The surface covered by the binder has two main parts: a patch of loops with a neighbouring helix and strand, and a charged helix near the end of the chain. It belongs to a winged helix-turn-helix transcriptional regulator from Bacillaceae, possibly one domain of the full protein. The binder is a nanobody, numbered sequentially rather than by an antibody scheme. Nothing here has been measured; all structures and outcomes are computed predictions.

Target sequence: MVEVTALKYLMEQYEEVVMFINRKLTAFLAEQLAGEVTAEQFFVLRSIKKYGPCPISMLEGWNNENRNVILIITERLINKGYVIRTIDPQDSRVTLLETTEQAEDVLKSGEEKMYQFISPYLGDLEQEEVESFTRIYKKIHDSIRKKESHSV

Starting binder: QVQLQESGGGLVQAGGSLRLSCTASGRYASRYAMGWFRQAPGKEREFVATVDSTGISTDYADSVKGRFTISRDNAKNTVYLQMNSLKPEDTAVYYCAAAYQGGLFLPKYVRYWGQGTQVTVSS

Folding the sequences together gives this model.
Amino acid sequence: MVEVTALKYLMEQYEEVVMFINRKLTAFLAEQLAGEVTAEQFFVLRSIKKYGPCPISMLEGWNNENRNVILIITERLINKGYVIRTIDPQDSRVTLLETTEQAEDVLKSGEEKMYQFISPYLGDLEQEEVESFTRIYKKIHDSIRKKESHSV
Amino acid sequence: QVQLQESGGGLVQAGGSLRLSCTASGRYASRYAMGWFRQAPGKEREFVATVDSTGISTDYADSVKGRFTISRDNAKNTVYLQMNSLKPEDTAVYYCAAAYQGGLFLPKYVRYWGQGTQVTVSS
Repeated sequence: MVEVTALKYLMEQYEEVVMFINRKLTAFLAEQLAGEVTAEQFFVLRSIKKYGPCPISMLEGWNNENRNVILIITERLINKGYVIRTIDPQDSRVTLLETTEQAEDVLKSGEEKMYQFISPYLGDLEQEEVESFTRIYKKIHDSIRKKESHSV
Repeated sequence: QVQLQESGGGLVQAGGSLRLSCTASGRYASRYAMGWFRQAPGKEREFVATVDSTGISTDYADSVKGRFTISRDNAKNTVYLQMNSLKPEDTAVYYCAAAYQGGLFLPKYVRYWGQGTQVTVSS
């Protein structure tokens, strides 16, 4: 049983780290990927690479963000040739999104820059610390699946 | 339309093995994450195992980890569940499922369900 005080401390530390990383990484990618994609376009593109082929509702659910913002970013990526739409063969009302071969270089470059950005902050972690963190995340992942598995 | 057909269920003694197969009919089946759920009488359907569209990334429920192995052959549009060291608690109807990737293989993201195949493990 985890104490409430320990949970509050964990959540506060997580929030501080995430807020710092999001601000700095977004600014770094905006500079490093200028002329190719915005930072926001890159994050959506990476999500489509990771989860695609998928309907746009998967992207909306992921962020719980404004649908119009996601639609605008997706259209920009399609116009750049980085994302394509396909029709779900089982339901012509459903459009699936996936990345194209043209996106491979910008995805690779952006992921390398994310590595470049994060490595000064995580370089002090020992191998066992990385393994422990991965194990803890797996437990959290399994807990979420179990709790959500009876949802319709 | 993708349809899922399970096979390989049956009656087996505790400690025994079974191999379930699930064949998808349809040319787009390879785009989905695939896997298995099970439902014992009077209980809710529970996650068993999943494999992503590439066949590389797998995940298992804790209750079957180390005993069950999931794999897929995209050339045949077939996913397999090798079930070893079976226990009476594994008795259930096993349902094949195909889901959009990235949804933790949650039921709400399952696009297609199989009809189910009975597995009975006797003591």

At the outset, the binder's CDR3 loop spans both parts, from target P55 and M58 to the helix carrying H141 and R145. CDR1 lies against target P53 and P89, while CDR2 supplies salt bridges to the charged helix. Every replacement is made in the binder, starting from the running best.

The first step combines G103V and K108W in CDR3, where the old residues just graze target M58 and V152, respectively. By the model's reckoning, this variant is a weaker binder than the starting design. It has no reliable pose, and either larger side chain could be responsible.

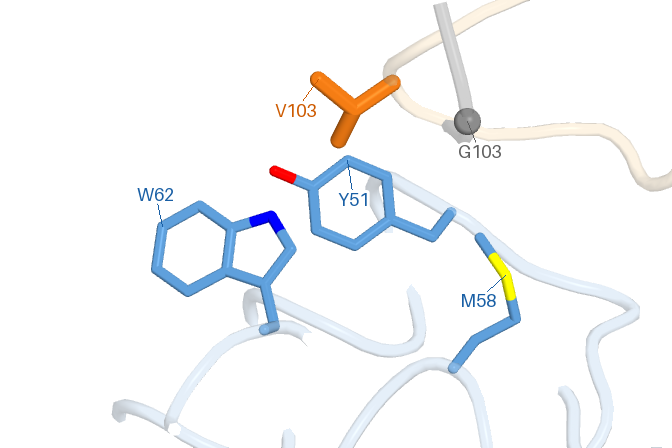
G103V, overlaid on the earlier design's pose near target Y51, M58 and W62, with the old side chain gray, the new one orange and target residues blue. Throughout, dashed lines are the polar contacts of just the one model drawn; a bond that most other predictions lack is treated as absent in the text.

R31Y replaces a CDR1 arginine that rests on target P53 and forms a salt bridge with E98. When you put it into the binder, predicted affinity holds. Tyrosine keeps the P53 contact and gives up the salt bridge, suggesting that the charge pair is dispensable. The running best is unchanged.

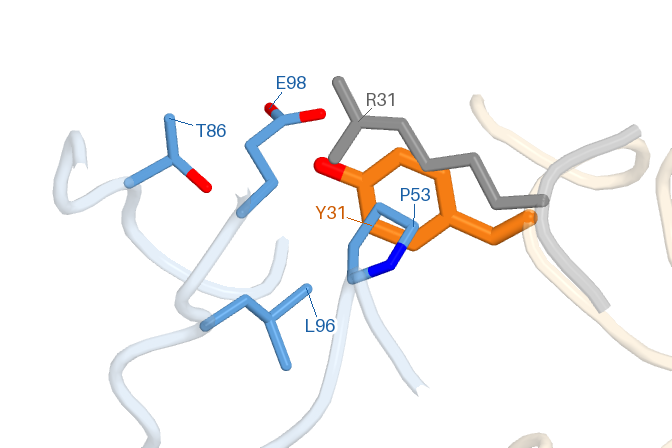
R31Y beside target P53, T86, L96 and E98.

G103L returns to the glycine that brushes target M58. What it produces is weaker predicted binding, with no dependable placement on the target. Both branched side chains tried here accompany losses, so the loop may need glycine's small size or backbone freedom.

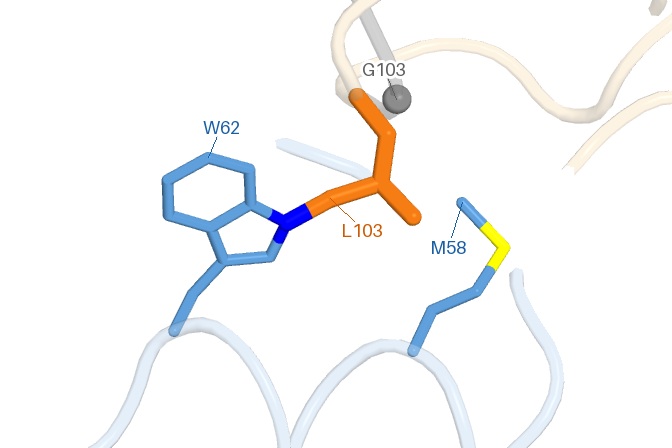
G103L beside target M58 and W62.

Next come Y100F and L104R in CDR3. Binder Y100 sits on target P55, while L104 lies against H141 and makes a backbone hydrogen bond to R145. Computationally, the pair binds unfavorably compared with the running best. The pose is uncertain. A positive charge near target R145 could be costly, but the missing tyrosine hydroxyl cannot be ruled out.

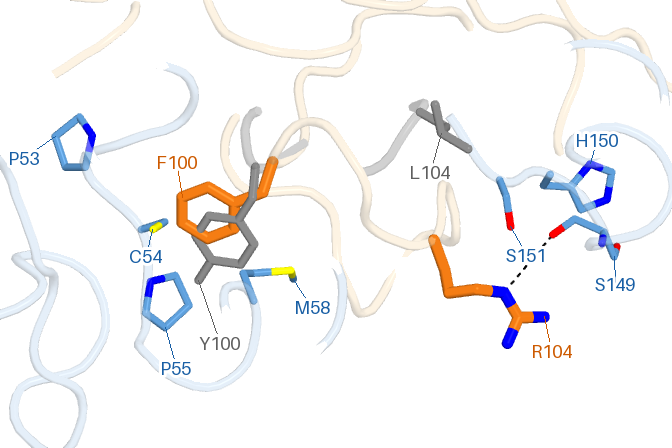
Y100F and L104R with target P53, C54, P55, M58, S149, H150 and S151.

G102N adds a small polar side chain where CDR3 lightly touches target Y51 and M58. The predicted verdict is a gain, and this becomes the running best. Asparagine makes the same faint contacts, but neighbouring binder G103 acquires a backbone hydrogen bond to target R145. The benefit may therefore come through the shape of the loop.

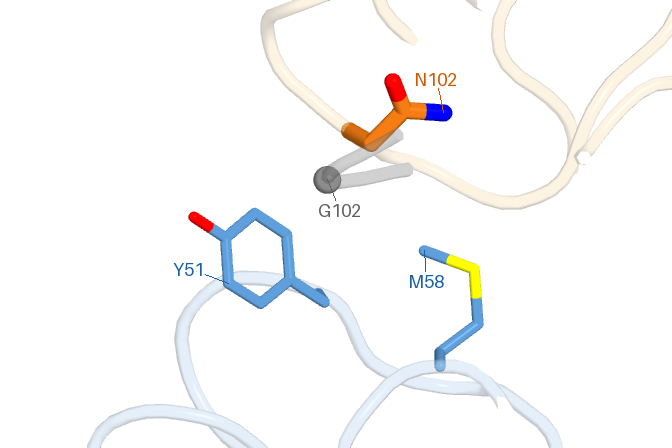
G102N beside target Y51 and M58.

Q101E changes a CDR3 glutamine that leans on target Y51. Against the target, this form is predicted to perform far worse than the running best, and the model cannot settle on a pose. The two side chains are nearly the same size, which points to the negative charge or the lost amide hydrogen-bond donor.

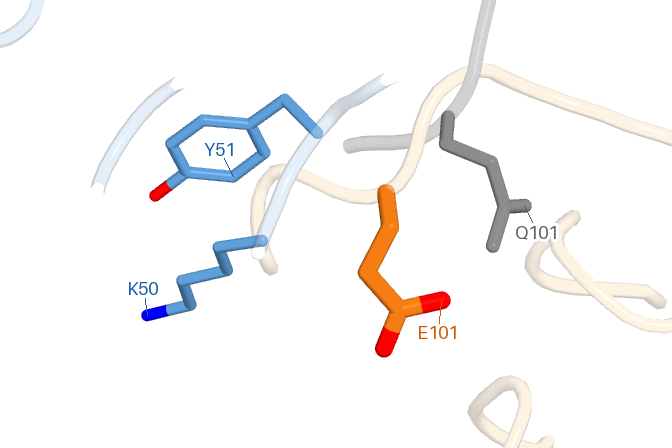
Q101E beside target K50 and Y51.

L104V and P107A shrink two CDR3 residues: the leucine, now touching target H141 and I144, and a proline against S149. The model rates the variant a much weaker binder than the running best and leaves its position unresolved. Reduced packing and a looser loop are both plausible causes.

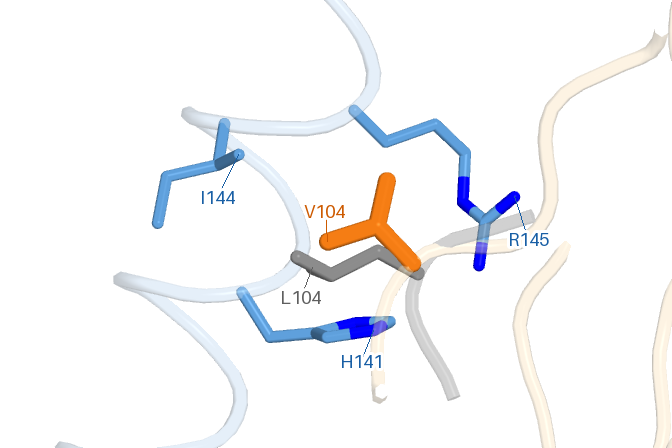
L104V beside target H141, I144 and R145.

R31F and Y109R alter the arginine that meets target P53 and E98, and a CDR3 tyrosine lying on M58. With both in the binder, predicted affinity falls sharply. No credible pose emerges. A charged side chain may suit the greasy methionine poorly, though this step cannot separate the two changes.

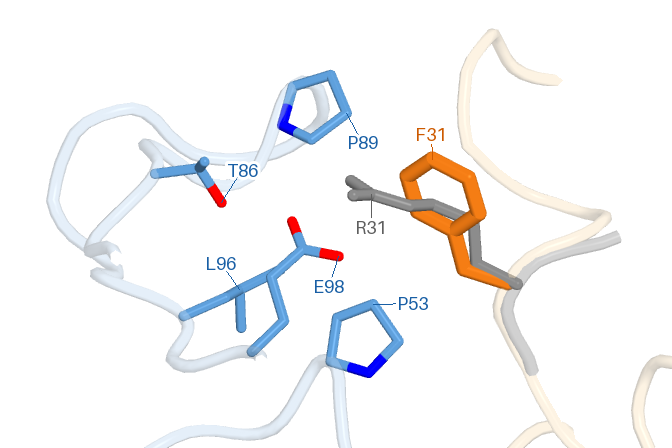
R31F, overlaid on the earlier design's pose, with target P53, T86, P89, L96 and E98.

Y109L changes that same tyrosine on target M58 by itself. The result is weaker modelled binding, without a trustworthy pose. Since leucine is also hydrophobic, the position seems to need something more specific, perhaps an aromatic face against the methionine sulfur.

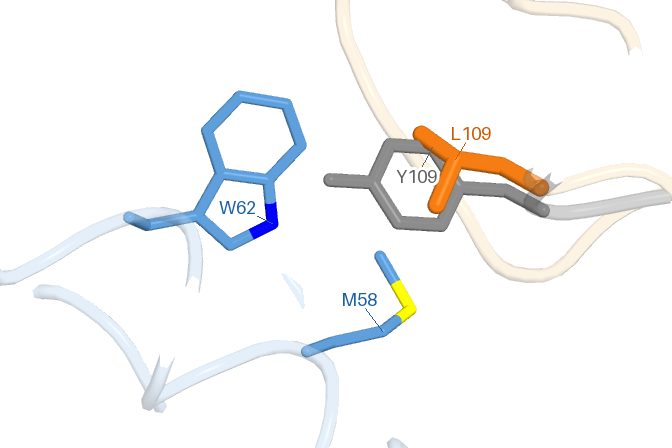
Y109L beside target M58 and W62.

Y100W comes paired with L104I. The tyrosine now covers target P55, M58 and L96, and the leucine still meets H141, I144 and R145. In the computation, this binder compares very unfavorably with the running best. With its placement unclear, we cannot tell whether the larger ring or isoleucine's branching near the backbone is the obstacle.

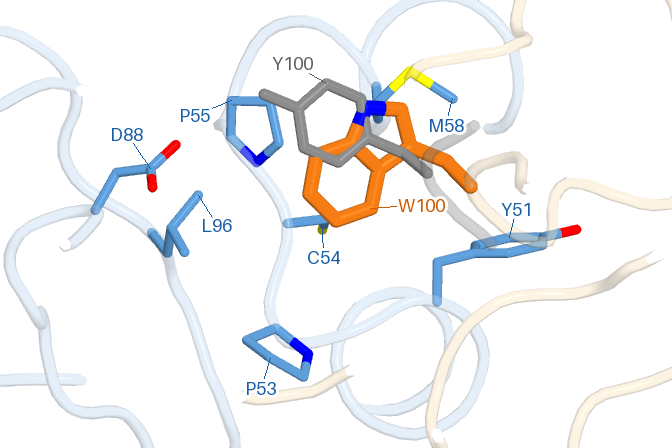
Y100W among target Y51, P53, C54, P55, M58, D88 and L96.

N102W puts a large ring where asparagine skims target Y51 and M58. The predicted verdict is a heavy loss, with no well-defined complex. Glycine and asparagine are both accommodated here, so tryptophan probably needs more room than the loop has.

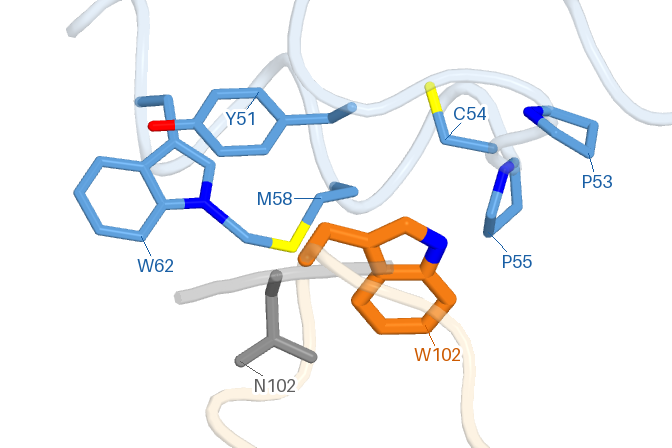
N102W among target Y51, P53, C54, P55, M58 and W62.

L104W enlarges the residue that packs against target H141 and I144 and hydrogen-bonds through its backbone to R145. This form is expected to perform better than the running best, and it takes over. Tryptophan keeps all three contacts, although binder Y100 loses touch with target L96, and binder Q101 with target Y51. A broad ring may cover the histidine and isoleucine more fully, but the contacts alone do not explain the gain.

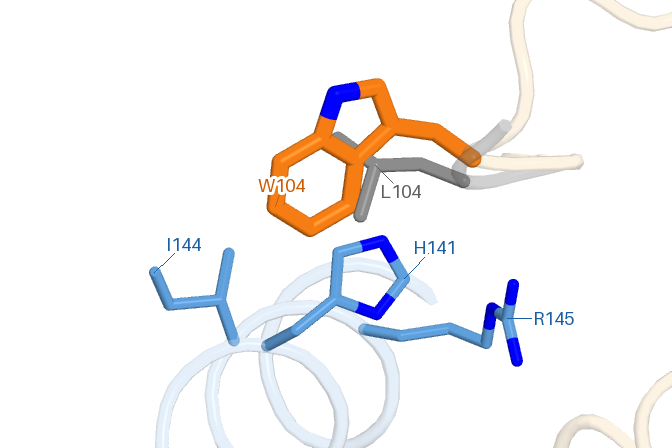
L104W beside target H141, I144 and R145.

S57I and W104G change a CDR2 serine with no lasting target contact and the tryptophan on target H141 and I144. By the model's reckoning, the variant is a far weaker binder, and it has no convincing pose. Stripping away the ring is the likelier cause, although S57I is not tested separately.

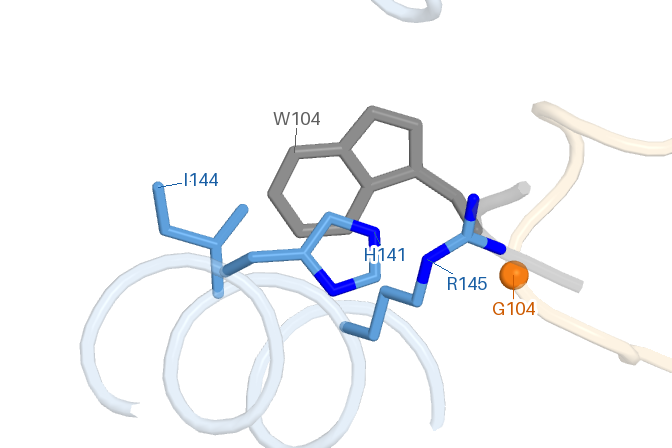
W104G beside target H141, I144 and R145.

L106D replaces a CDR3 leucine lying along target R145 and E148. When you introduce it, predicted affinity drops steeply and the binding geometry becomes uncertain. Charged residues have hydrocarbon stems that a leucine can pack against. Aspartate probably forfeits that packing while bringing a negative charge near E148.

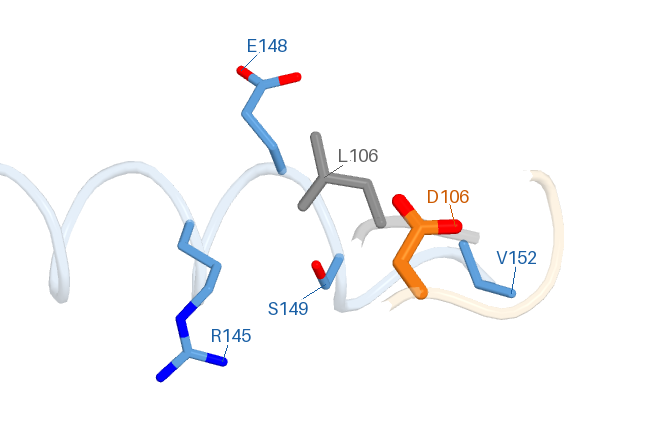
L106D beside target R145, E148, S149 and V152.

D59N neutralizes the CDR2 aspartate that forms salt bridges with target K138 and R145, close to the like-charged D142. It produces much weaker predicted binding, and no pose stands out. Because asparagine nearly preserves the shape, the two salt bridges appear to outweigh any repulsion from D142.

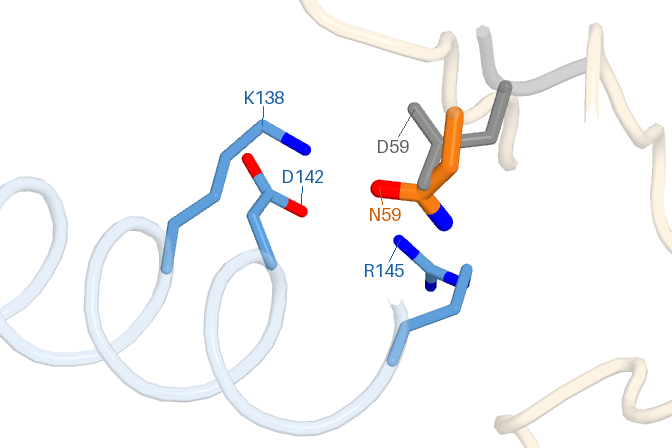
D59N beside target K138, D142 and R145.

P107L and R111H replace the proline on target S149 and a CDR3 arginine currently paired with target D91. Computationally, this binder fares far worse than the running best, with no secure placement. Losing proline's rigidity could matter, as could exchanging arginine for a shorter, mostly neutral histidine.

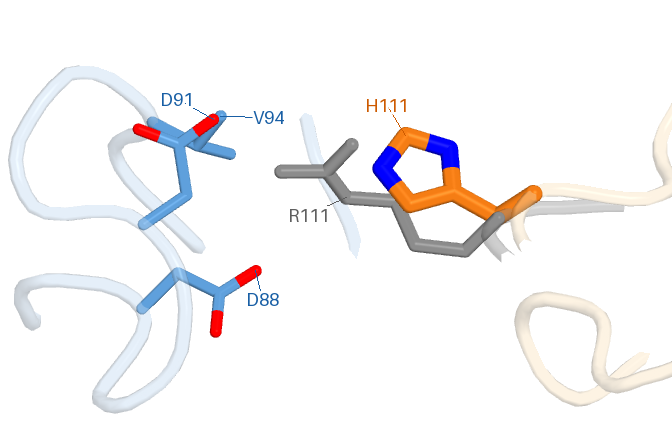
R111H, overlaid on the earlier design's pose, with target D88, D91 and V94.

Y28I and R31Y both fall in CDR1, where the tyrosine now only grazes target Q90 and the arginine touches just P53. The predicted verdict is a gain, and both are carried forward. I28 remains marginal, but Y31 packs against target P53, P89 and L96 and hydrogen-bonds to D88. Binder Y100 also gains a hydrogen bond to target D88, and framework R45 gains one to the backbone of target H150. The wider reach of Y31 is a plausible reason, yet R31Y alone was neutral earlier, so Y28I or the changes accumulated since may matter.

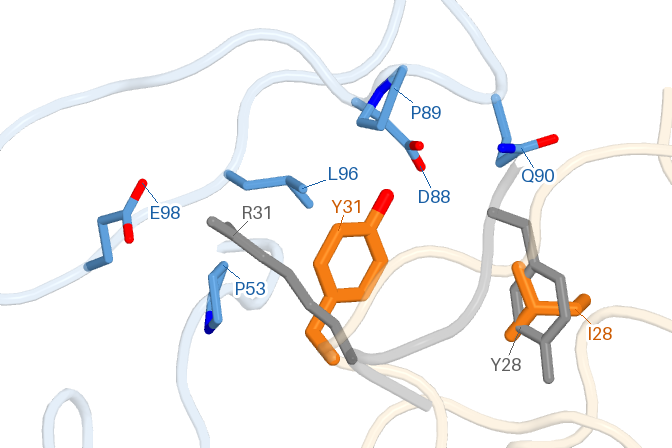
R31Y and Y28I with target P53, D88, P89, Q90, L96 and E98.

Y32H and Y100W replace a CDR1 tyrosine at the fringe of target D88 and Q90, and the CDR3 tyrosine that covers P55, M58 and L96 and bonds to D88. This form is predicted to perform better than the running best, and both replacements stay. H32 makes no steady contact, while W100 gives up the hydrogen bond and extends its packing to target C54. Binder I28 settles onto target Q90 as binder V2 leaves it, and binder R111 loses its salt bridge to target D91. Broader hydrophobic coverage may help, but neither replacement is isolated. The earlier loss with Y100W may thus reflect its partner L104I or the different surrounding sequence.

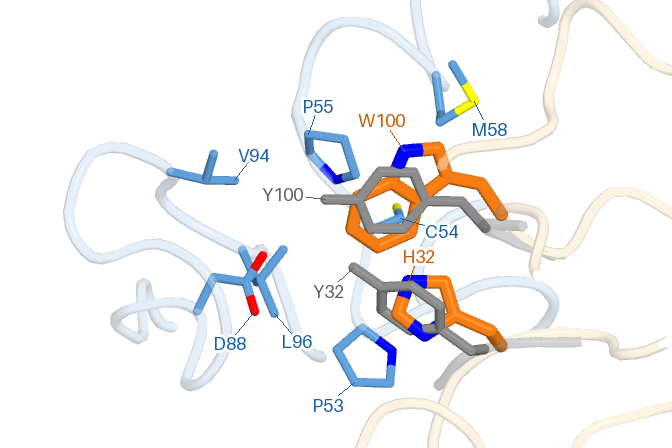
Y100W and Y32H with target P53, C54, P55, M58, D88, V94 and L96.

The overall best design carries Y28I, R31Y, Y32H, Y100W, G102N and L104W. It is predicted to bind far better than the starting design, and its modelled interface is confident.

Final binder: QVQLQESGGGLVQAGGSLRLSCTASGRIASYHAMGWFRQAPGKEREFVATVDSTGISTDYADSVKGRFTISRDNAKNTVYLQMNSLKPEDTAVYYCAAAWQNGWFLPKYVRYWGQGTQVTVSS

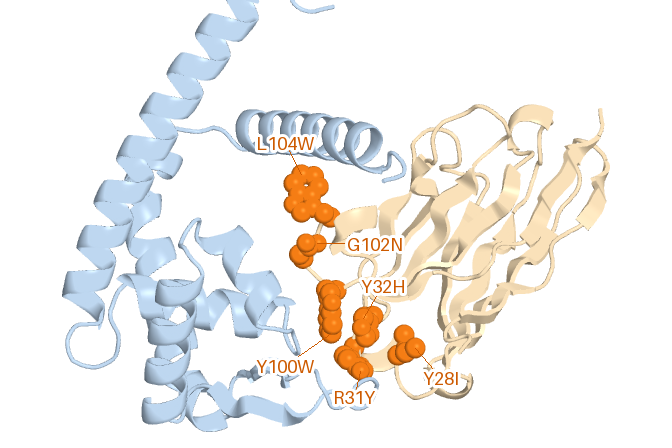
The whole final complex, with the target pale blue, the binder pale orange and the side chains that differ from the start as orange spheres.

The predictions favor a binder that holds both parts of this surface. Over the patch formed by target P53, P55, M58 and L96, they favor aromatic rings at binder positions 31, 100 and 109, with the support for Y31 and W100 coming from paired replacements. Along the charged helix, they favor tryptophan at binder 104 against target H141 and I144, leucine at 106 along R145 and E148, and aspartate at 59 to pair with K138 and R145. Binder P107 and R111, which meet target S149 and D88 in the final design, seem worth keeping, though neither is tested alone.

Between these anchors, the predictions favor a compact stretch of CDR3, with glutamine at 101, asparagine at 102 and glycine at 103. The changes to avoid are a large ring at 102, branched side chains at 103, negative charge at 101 or 106, removal of the ring at 109 and loss of the charge at 59.